Target, NAD(+) diphosphatase from an unclassified Paenibacillus (possibly a single domain of it): MSTAVLNRELDRILLIQQYKRKDYILLAGYVNKGENAEVALVREVKEEAGLEVIAYEYMRSQYFAPSNTLMLNYISVADTEDLSAMSDELDHAAWFTLDEAADAILPGSLAESFLLTIIDKLRQGRALEDFTAAVR

Starting design, a 90-residue minibinder: QKYSEEEIIEIAKEIFGENADIPEAIAKLAFEVMIGVFNGFDIPEMFEYFKNEYGMDEENFEKMLYYFLEQMKNSGDEDLKRIAEEYLNQ

Here is the predicted structure of the unmutated complex.
Amino acid sequence: MSTAVLNRELDRILLIQQYKRKDYILLAGYVNKGENAEVALVREVKEEAGLEVIAYEYMRSQYFAPSNTLMLNYISVADTEDLSAMSDELDHAAWFTLDEAADAILPGSLAESFLLTIIDKLRQGRALEDFTAAVR
Amino acid sequence: QKYSEEEIIEIAKEIFGENADIPEAIAKLAFEVMIGVFNGFDIPEMFEYFKNEYGMDEENFEKMLYYFLEQMKNSGDEDLKRIAEEYLNQ
């Protein structure tokens, strides 16, 4: 799965650098065998960025039939912007305003397409209550 | 030019061990190719990643990459088809 991680105010997006690349990308993680996608989402955001997910929204999926691989695209909302517990598996992570994120992400990528869809959705007016609460 | 599932199984065993959960190992490799495609990485950049992370040689990388690109092309998703065709036509 992949996720755009938003702050609580819904005006900043977390972008990361990984794989020793300088391009900014969205956080992504593997859904383990026997794990619900939303459980994997919360776990991956916590393991990689050290952030607690308080809400999320499923956006879309992409399926690779022969390998039975499913890419799930989510929005997640973090409780804080505090990156002090970030995993050393990430090369870098930073919070970007919506416009900054659109400028930073690689043009023409599928990640850019997904990010722009999210930004448009946010600009149409969203509140934290519109998302599914991450209940334990 | 088509690569078989048997060849991908052998690559997965080489990387993760003979006793690995092979379907899960293949899904992890497919996922990492998907991440590279999703983020627009070029083929040399993806090869460097798989070489550094798994010690994968260029021959096995090409087999794996083209196998998964063919699956993306045939997935029924128009975005994945378009992007996979761009890679396959390089």

The site spans the target's strands around Phe64 and Met71, the loops bearing Tyr19, Arg21 and Pro66, and a helix containing Leu110, Ala111 and Phe114. The binder lays helix 2 across it, flanked by helices 3 to 5. Every structure and binding outcome here is a computational prediction, with nothing measured. Substitutions are always in the binder, and each variant is compared with its parent, the best design so far.

p.Phe38His/p.Phe41Val/p.Ser75Glu is predicted to render the binder less potent than the parent. No reliable complex emerges. In the parent, Phe38 on helix 2 lies against the target's Leu110, Ala111 and Phe114, and loop residue Phe41 against the target's Tyr19 and Arg21, while Ser75 makes little contact. Losing both phenyl rings is a plausible cause.

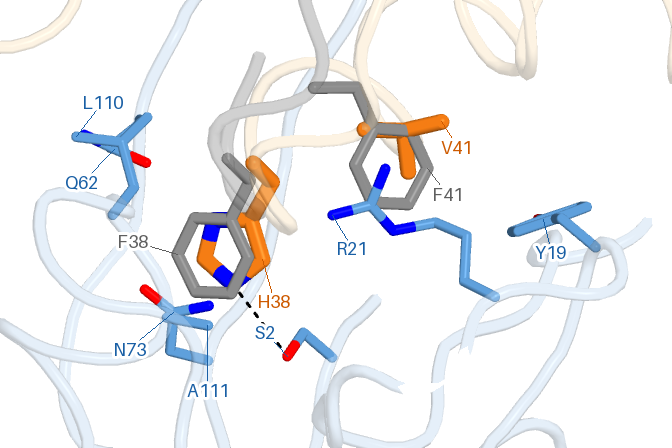
p.Phe38His and p.Phe41Val near target residues including Tyr19, Arg21, Leu110 and Ala111, with old side chains gray, new ones orange and the target's residues blue. In every panel, a dashed line is a polar contact in that particular model; some don't hold up in repeat predictions, and the text doesn't count them.

With p.Ala30Pro/p.Gln71His installed, the design is expected to be an inferior binder. Its placement is uncertain. The parent's Ala30 touches the target's Thr69, and its Gln71, on helix 4, touches the target's Pro66. Proline lacks a backbone NH and may distort helix 2.

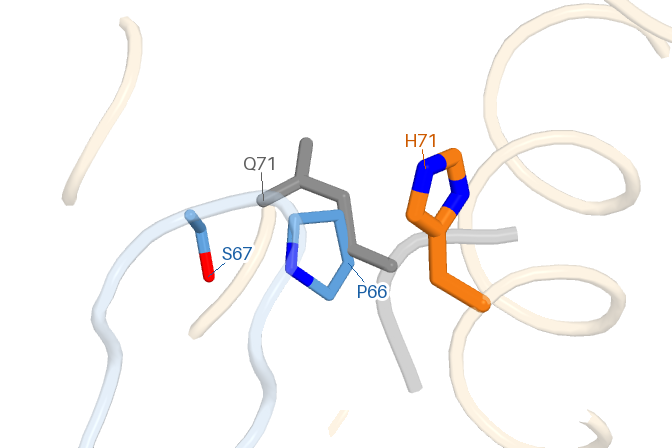
p.Gln71His beside the target's Pro66 and Ser67.

Should p.Asn39Gln/p.Gln71Glu be adopted, the target is predicted to be held more tightly. Gln39 on helix 2 keeps contact with the target's Ile25 and, being one methylene longer, reaches the backbone of target Leu26 with a hydrogen bond. Glu71 stays against the target's Pro66, and binder Phe38 gains the target's Leu26 and Met71. Either substitution could be responsible, and both carry forward.

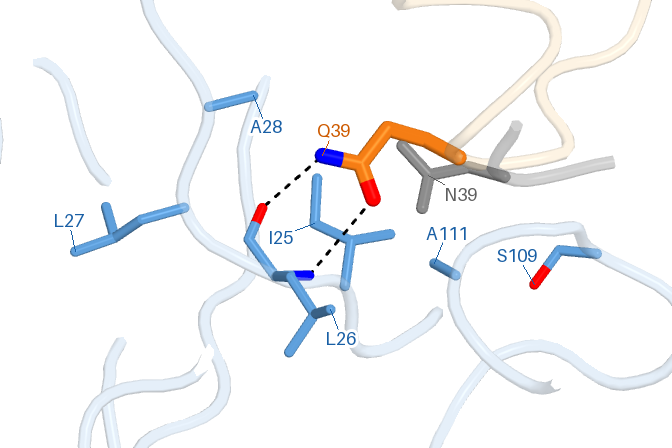
p.Asn39Gln with target residues including Ile25, Leu26 and Ala28.

p.Ala27Arg/p.Gly36Phe may render the binder more potent, by prediction. Both put larger side chains at little-used positions on helix 2. Arg27 reaches the target's Asn68, and Phe36 meets the target's Tyr19, where glycine made no lasting contact. The added surface probably outweighs binder Phe31 leaving the target's Thr69. This variant becomes the parent.

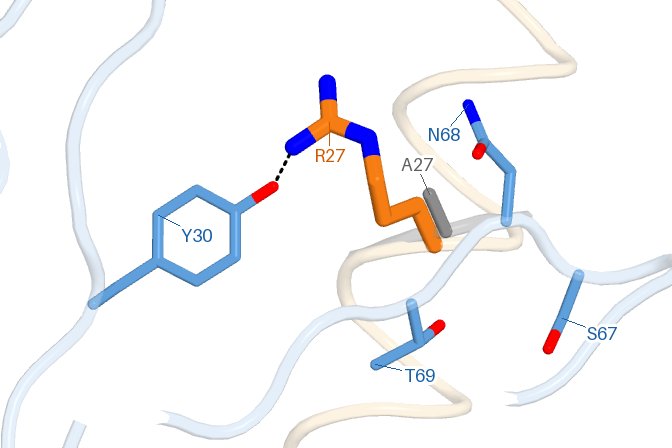
p.Ala27Arg near the target's Tyr30, Ser67, Asn68 and Thr69.

With p.Glu24Tyr/p.Ser75His installed, the modelled binder is inferior. Tyr24 only grazes the target's Tyr30, much as glutamate did, while His75 gains the target's Ala65. Binder Arg27 loses the target's Asn68 and binder Phe38 the target's Leu26, so the added bulk may shift helix 2.

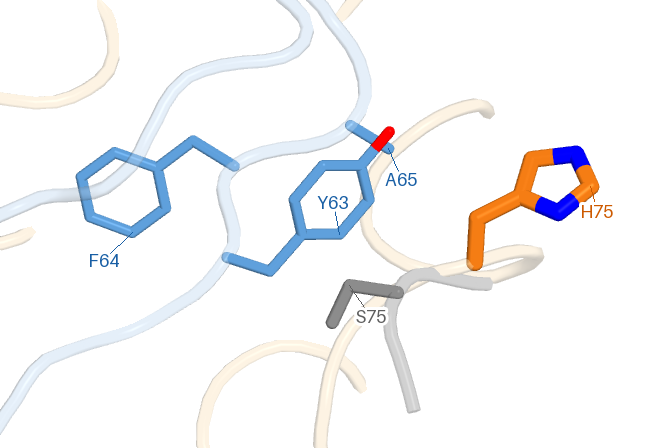
p.Ser75His beside the target's Tyr63, Phe64 and Ala65.

Should p.Phe41Arg/p.Asp77Gln be adopted, the predicted hold on the target is far weaker. Arg41 forms a salt bridge with the target's Asp23, but leaves target Tyr19 and brings a positive charge close to target Arg21. In the loop before helix 5, Asp77 paired with the target's Arg60 and hydrogen-bonded to its Gln62. Neutral Gln77 trades these for a bond to the backbone of target Tyr63.

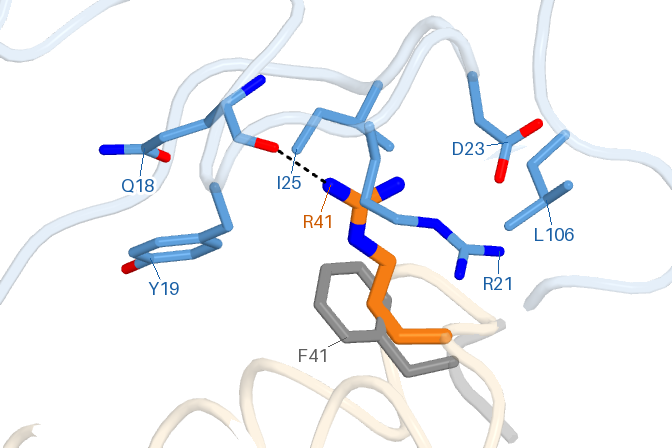
p.Phe41Arg with target residues including Tyr19, Arg21, Asp23 and Ile25.

p.Glu24Leu/p.Phe38Asn/p.Glu71Phe is expected to render the binder far less potent. The complex cannot be modelled with confidence. Asparagine is small and polar for the largely hydrophobic pocket that binder Phe38 fills. Phenylalanine cannot reproduce the hydrogen bonds that Glu71 makes in this parent to the side chain and backbone of target Ser67. Either loss could matter.

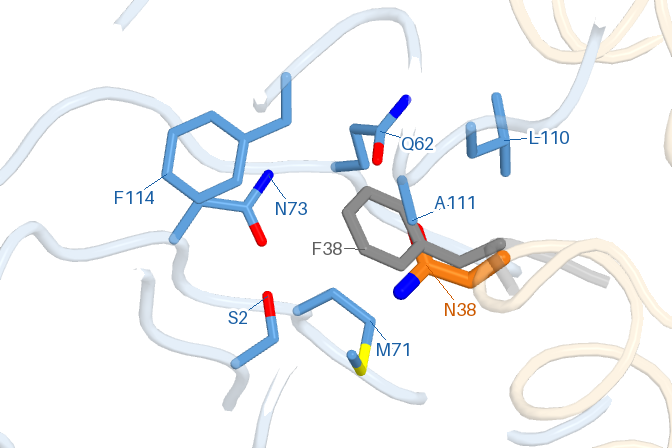
p.Phe38Asn with target residues including Met71, Leu110, Ala111 and Phe114.

With p.Phe41Glu/p.Asp77Gln installed, the design is predicted to be a greatly inferior binder. Glu41 pairs with the target's Arg21, but sits near the like charge of target Asp23 and loses target Tyr19. Gln77 again gives up the target's Arg60. With opposite target charges adjacent, position 41 may suit neither sign, although the shared p.Asp77Gln could account for both results.

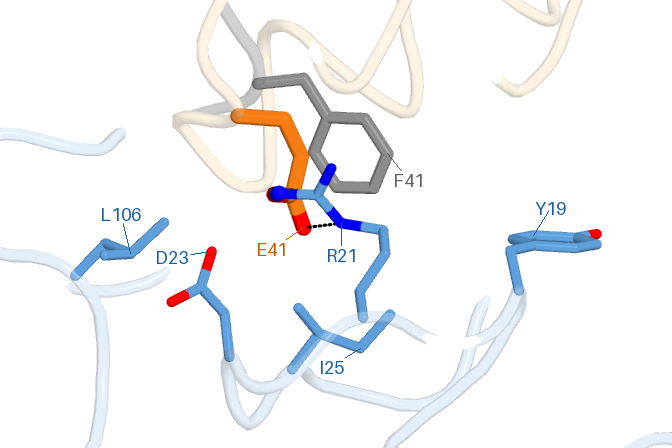
p.Phe41Glu with target residues including Tyr19, Arg21 and Asp23.

Should p.Phe41Glu/p.Glu45Lys/p.Glu71Asp be adopted, the target is expected to be held far more weakly. No dependable binding mode appears, even with binder Asp77 intact. Besides the loss of the ring at 41, lysine on helix 3 reverses a charge that paired with the target's Arg21, and Asp71 may be too short to reach the target's Ser67.

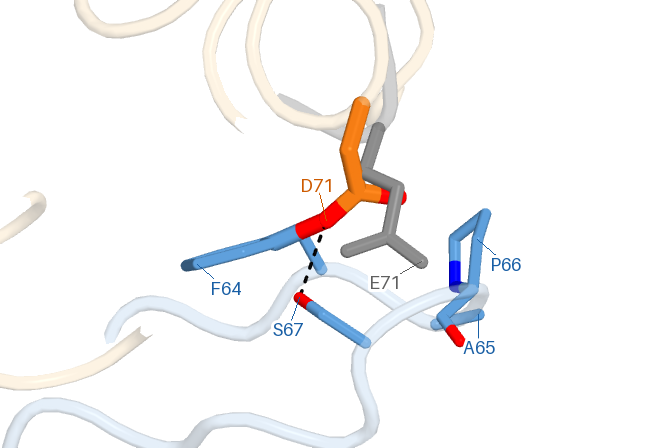
p.Glu71Asp beside the target's Phe64, Ala65, Pro66 and Ser67.

p.Phe36Tyr/p.Asp79Lys may render the binder far less potent, according to the prediction. Tyr36 keeps contact with the target's Tyr19. On helix 5, Lys79 stays against target Leu110 and hydrogen-bonds to target Ser113, but forfeits aspartate's salt bridge with target Arg60. Binder Phe38 also loses the target's Phe114. A positive charge near that arginine may be unfavorable, though the new hydroxyl at 36 could contribute.

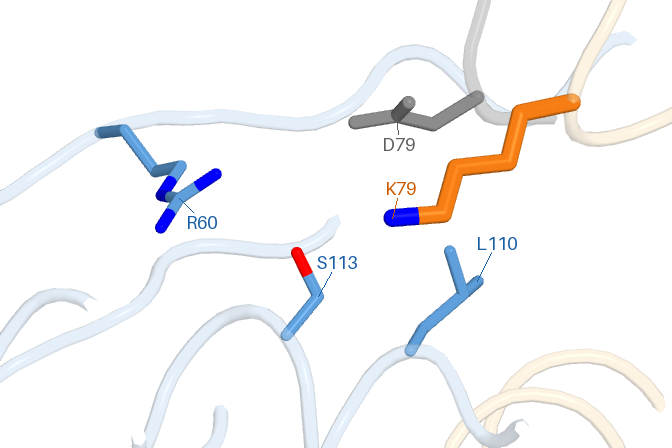
p.Asp79Lys near the target's Arg60, Leu110 and Ser113.

With p.Ala30Glu/p.Glu71Lys installed, the computed result is an inferior binder. Glu30 keeps alanine's contact with the target's Phe64 and adds hydrogen bonds to its Ser67 and Thr69. Lys71 retains only target Phe64, giving up the rest of that turn, including the bonds to Ser67. The gains at 30 apparently do not compensate.

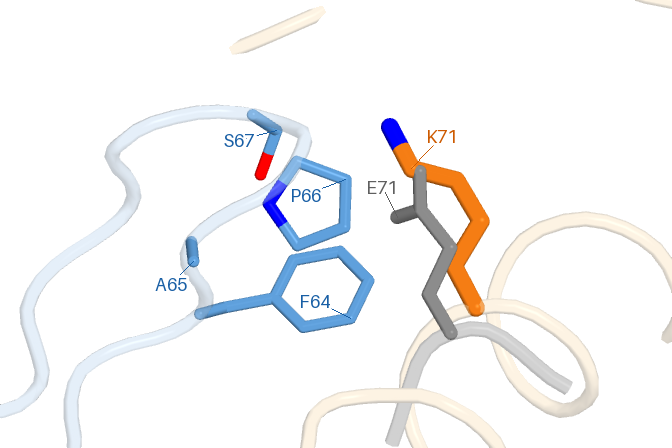
p.Glu71Lys beside the target's Phe64, Ala65, Pro66 and Ser67.

Should p.Phe31Tyr/p.Phe38Ile be adopted, the modelled grip on the target is far weaker. Tyr31 on helix 2 stays against the target's Gly29 and Tyr30 and adds a hydrogen bond to the Gly29 backbone. Ile38 keeps the main-chain bonds to target Leu110 and Ala111, but no longer reaches target Ser2, Leu26, Asn73 or Phe114. This suggests that the pocket needs size and shape as well as hydrophobicity.

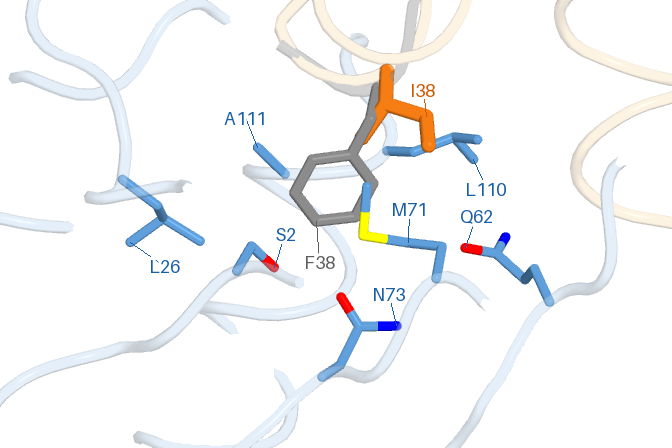
p.Phe38Ile with target residues including Leu26, Met71, Leu110 and Ala111.

p.Ala30Asn/p.Glu45Gln is predicted to leave the binder less potent. Asn30 exchanges contact with the target's Phe64 for a hydrogen bond to its Ser67. Gln45 turns a like-charge encounter with target Asp23 into a hydrogen bond, but loses the salt bridge to target Arg21, which may be worth more.

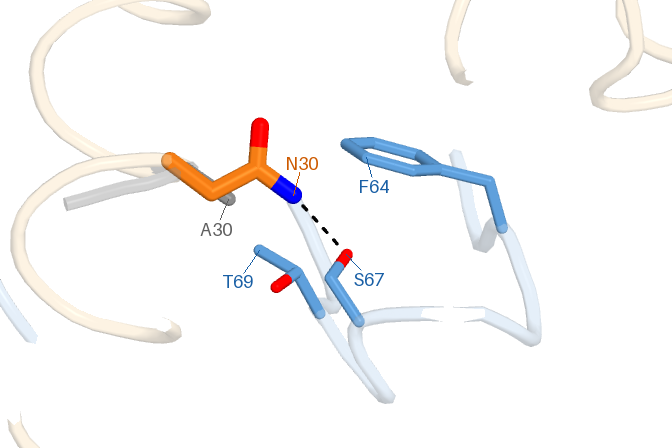
p.Ala30Asn near the target's Phe64, Ser67 and Thr69.

With p.Ala30Val/p.Phe41Leu installed, an inferior binder is expected. Leu41 still meets the target's Tyr19 and Arg21, and Val30 adds the target's Ser67 and Thr69, while binder Arg27 loses target Asn68. The contacts explain little here, though valine's branching may crowd helix 2 and leucine lacks a flat face for stacking.

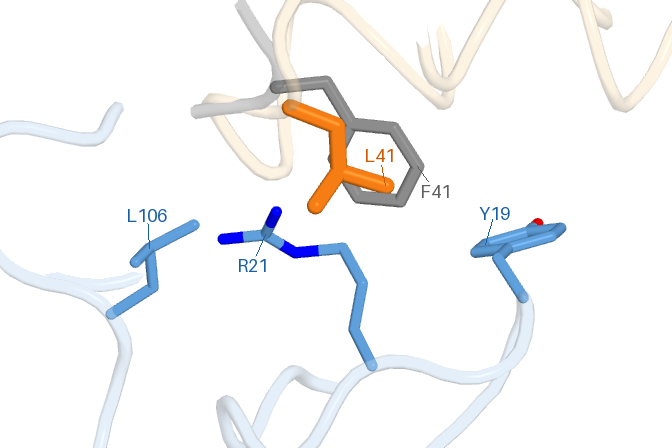
p.Phe41Leu near the target's Tyr19, Arg21 and Leu106.

Should p.Ile35Val/p.Met72Phe/p.Asp79Glu be adopted, the target is predicted to be held more tightly. Val35 on helix 2 keeps the target's Ala28 but releases its Met71. Phe72 on helix 4 sets a ring against target Phe64, where methionine lay. Glu79 swaps the salt bridge with target Arg60 for a hydrogen bond to target Ser113, as lysine did, so that bridge seems dispensable. Binder Glu24 and Tyr67 also gain the target's Tyr30 and Pro66, respectively. The credit cannot be divided, and all three substitutions enter the parent.

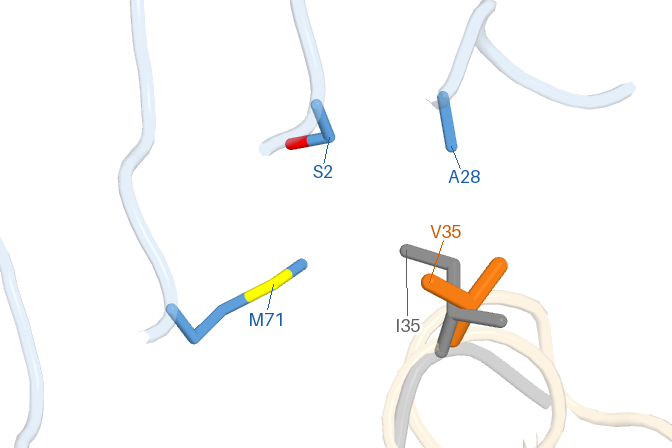
p.Ile35Val near the target's Ser2, Ala28 and Met71.

p.Ile26Met/p.Glu71Gln may render the binder far less potent in the model. Met26 on helix 2 only brushes the target's Ser67, which isoleucine rested against. Gln71 keeps just target Pro66 and loses the hydrogen bonds to target Ala65 and Ser67. Glutamine is similar in size to glutamate, so the charged carboxylate may be what holds this turn.

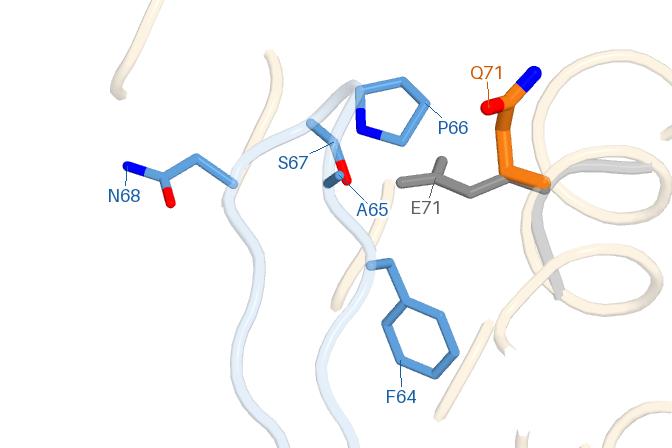
p.Glu71Gln beside the target's Phe64 through Asn68.

With p.Glu24Lys/p.Ala30Leu installed, the design is expected to be a much inferior binder. Glu24 hydrogen-bonded to the target's Tyr30, whereas Lys24 finds no stable partner. Leu30 touches target Thr69, as alanine does in this parent. Binder Asp21, Ile26 and Arg27 lose the target's Lys33, Ser67 and Asn68, respectively. Repulsion from Lys33 or crowding by leucine may lift the start of helix 2.

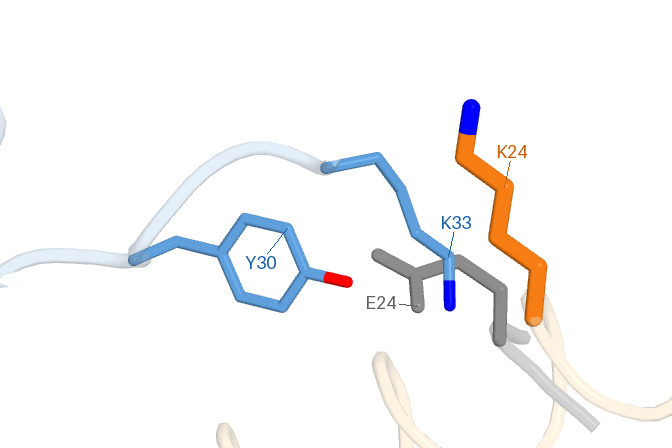
p.Glu24Lys near the target's Tyr30 and Lys33.

Should p.Phe36Gly/p.Phe38Glu be adopted, the computed hold on the target is weaker. Gly36 gives up the target's Tyr19. Glu38 keeps the main-chain bonds and finds hydrogen-bond partners in target Ser2 and Asn73, but loses target Leu26, Met71 and Phe114. Polar bonds at the rim probably cannot repay the lost packing and the cost of partly burying a charge.

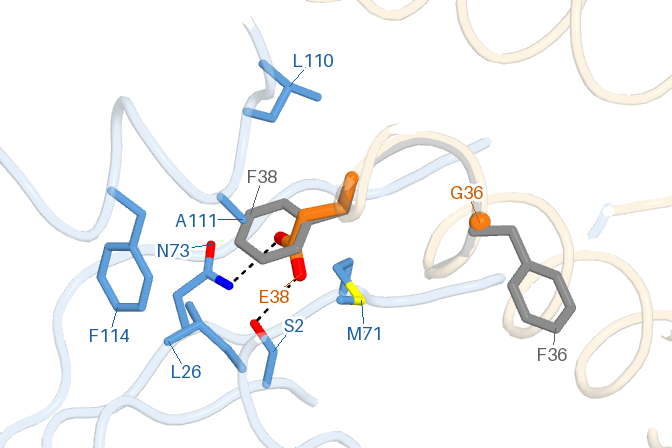
p.Phe38Glu and p.Phe36Gly with target residues including Ser2, Asn73, Leu110 and Phe114.

p.Glu5Leu/p.Tyr67Phe is predicted to render the binder more potent. Position 5, on helix 1, makes no lasting target contact with either side chain. Phe67 on helix 4 rests on the target's Pro66, as tyrosine did. Binder Ser75 gains target Gln62, while binder Glu71 loses its bond to the backbone of target Ala65. These small changes do not clearly explain the gain. Both substitutions are kept.

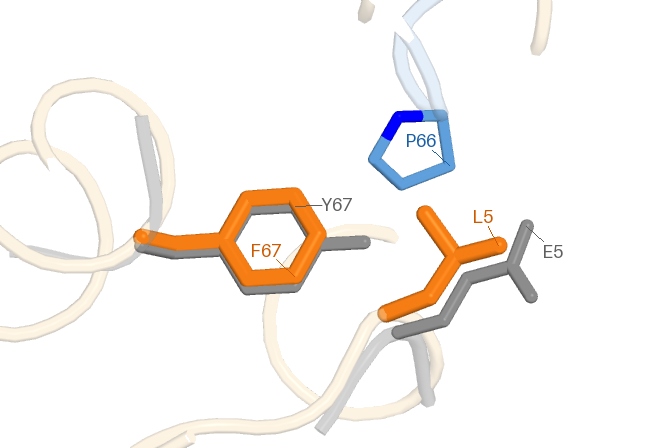
p.Tyr67Phe and p.Glu5Leu, with the target's Pro66.

That variant is the best overall. It has a confidently modelled interface and is predicted to bind far better than the starting design. It carries p.Glu5Leu/p.Ala27Arg/p.Ile35Val/p.Gly36Phe/p.Asn39Gln/p.Tyr67Phe/p.Gln71Glu/p.Met72Phe/p.Asp79Glu.

Final design: QKYSLEEIIEIAKEIFGENADIPEAIRKLAFEVMVFVFQGFDIPEMFEYFKNEYGMDEENFEKMLYFFLEEFKNSGDEELKRIAEEYLNQ

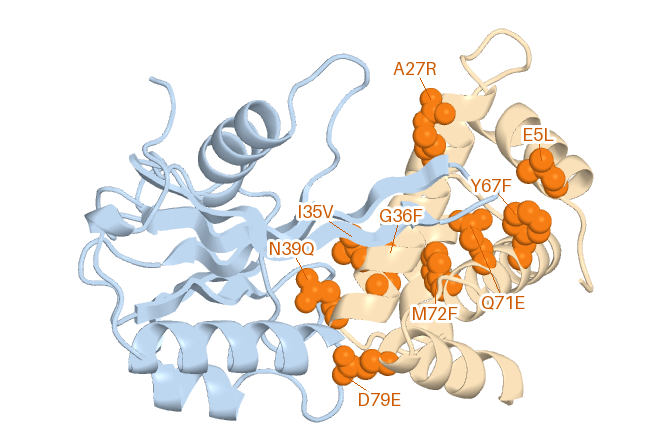
The whole final complex, with the target pale blue, the binder pale orange and side chains that differ from the start as orange spheres.

Since substitutions always come in groups, preferences at single positions are inferences. At the center, the predictions favor a hydrophobic helix 2. Binder Phe38 fills the pocket formed by the target's Leu26, Leu110, Ala111 and Phe114, anchored by main-chain hydrogen bonds, while binder Phe31, Met34 and Val35 cover the target's Ala28 to Tyr30 and Met71. On one flank, binder Phe36 and Phe41 meet the target's Tyr19. On the other, binder Phe67 and Phe72 meet the target's Pro66 and Phe64.

Around this core, the predictions favor polar side chains of the right reach and charge. Binder Gln39 bonds to the backbone of target Leu26, Arg27 reaches target Asn68, and Glu71 bonds to target Ser67. Acidic binder residues suit the edges: Asp21 and Glu24 by the target's Lys33 and Tyr30, Glu45 at its Arg21, Asp77 at its Arg60, and Glu79 at its Ser113.

The predictions disfavor variants that replace binder Phe38 or Phe41, exchange the small Ala30 for anything else tried, or neutralize or reverse the acids at binder positions 24, 45, 71, 77 and 79. They also warn against giving up aromatic packing or an established polar anchor to gain a new hydrogen bond or salt bridge.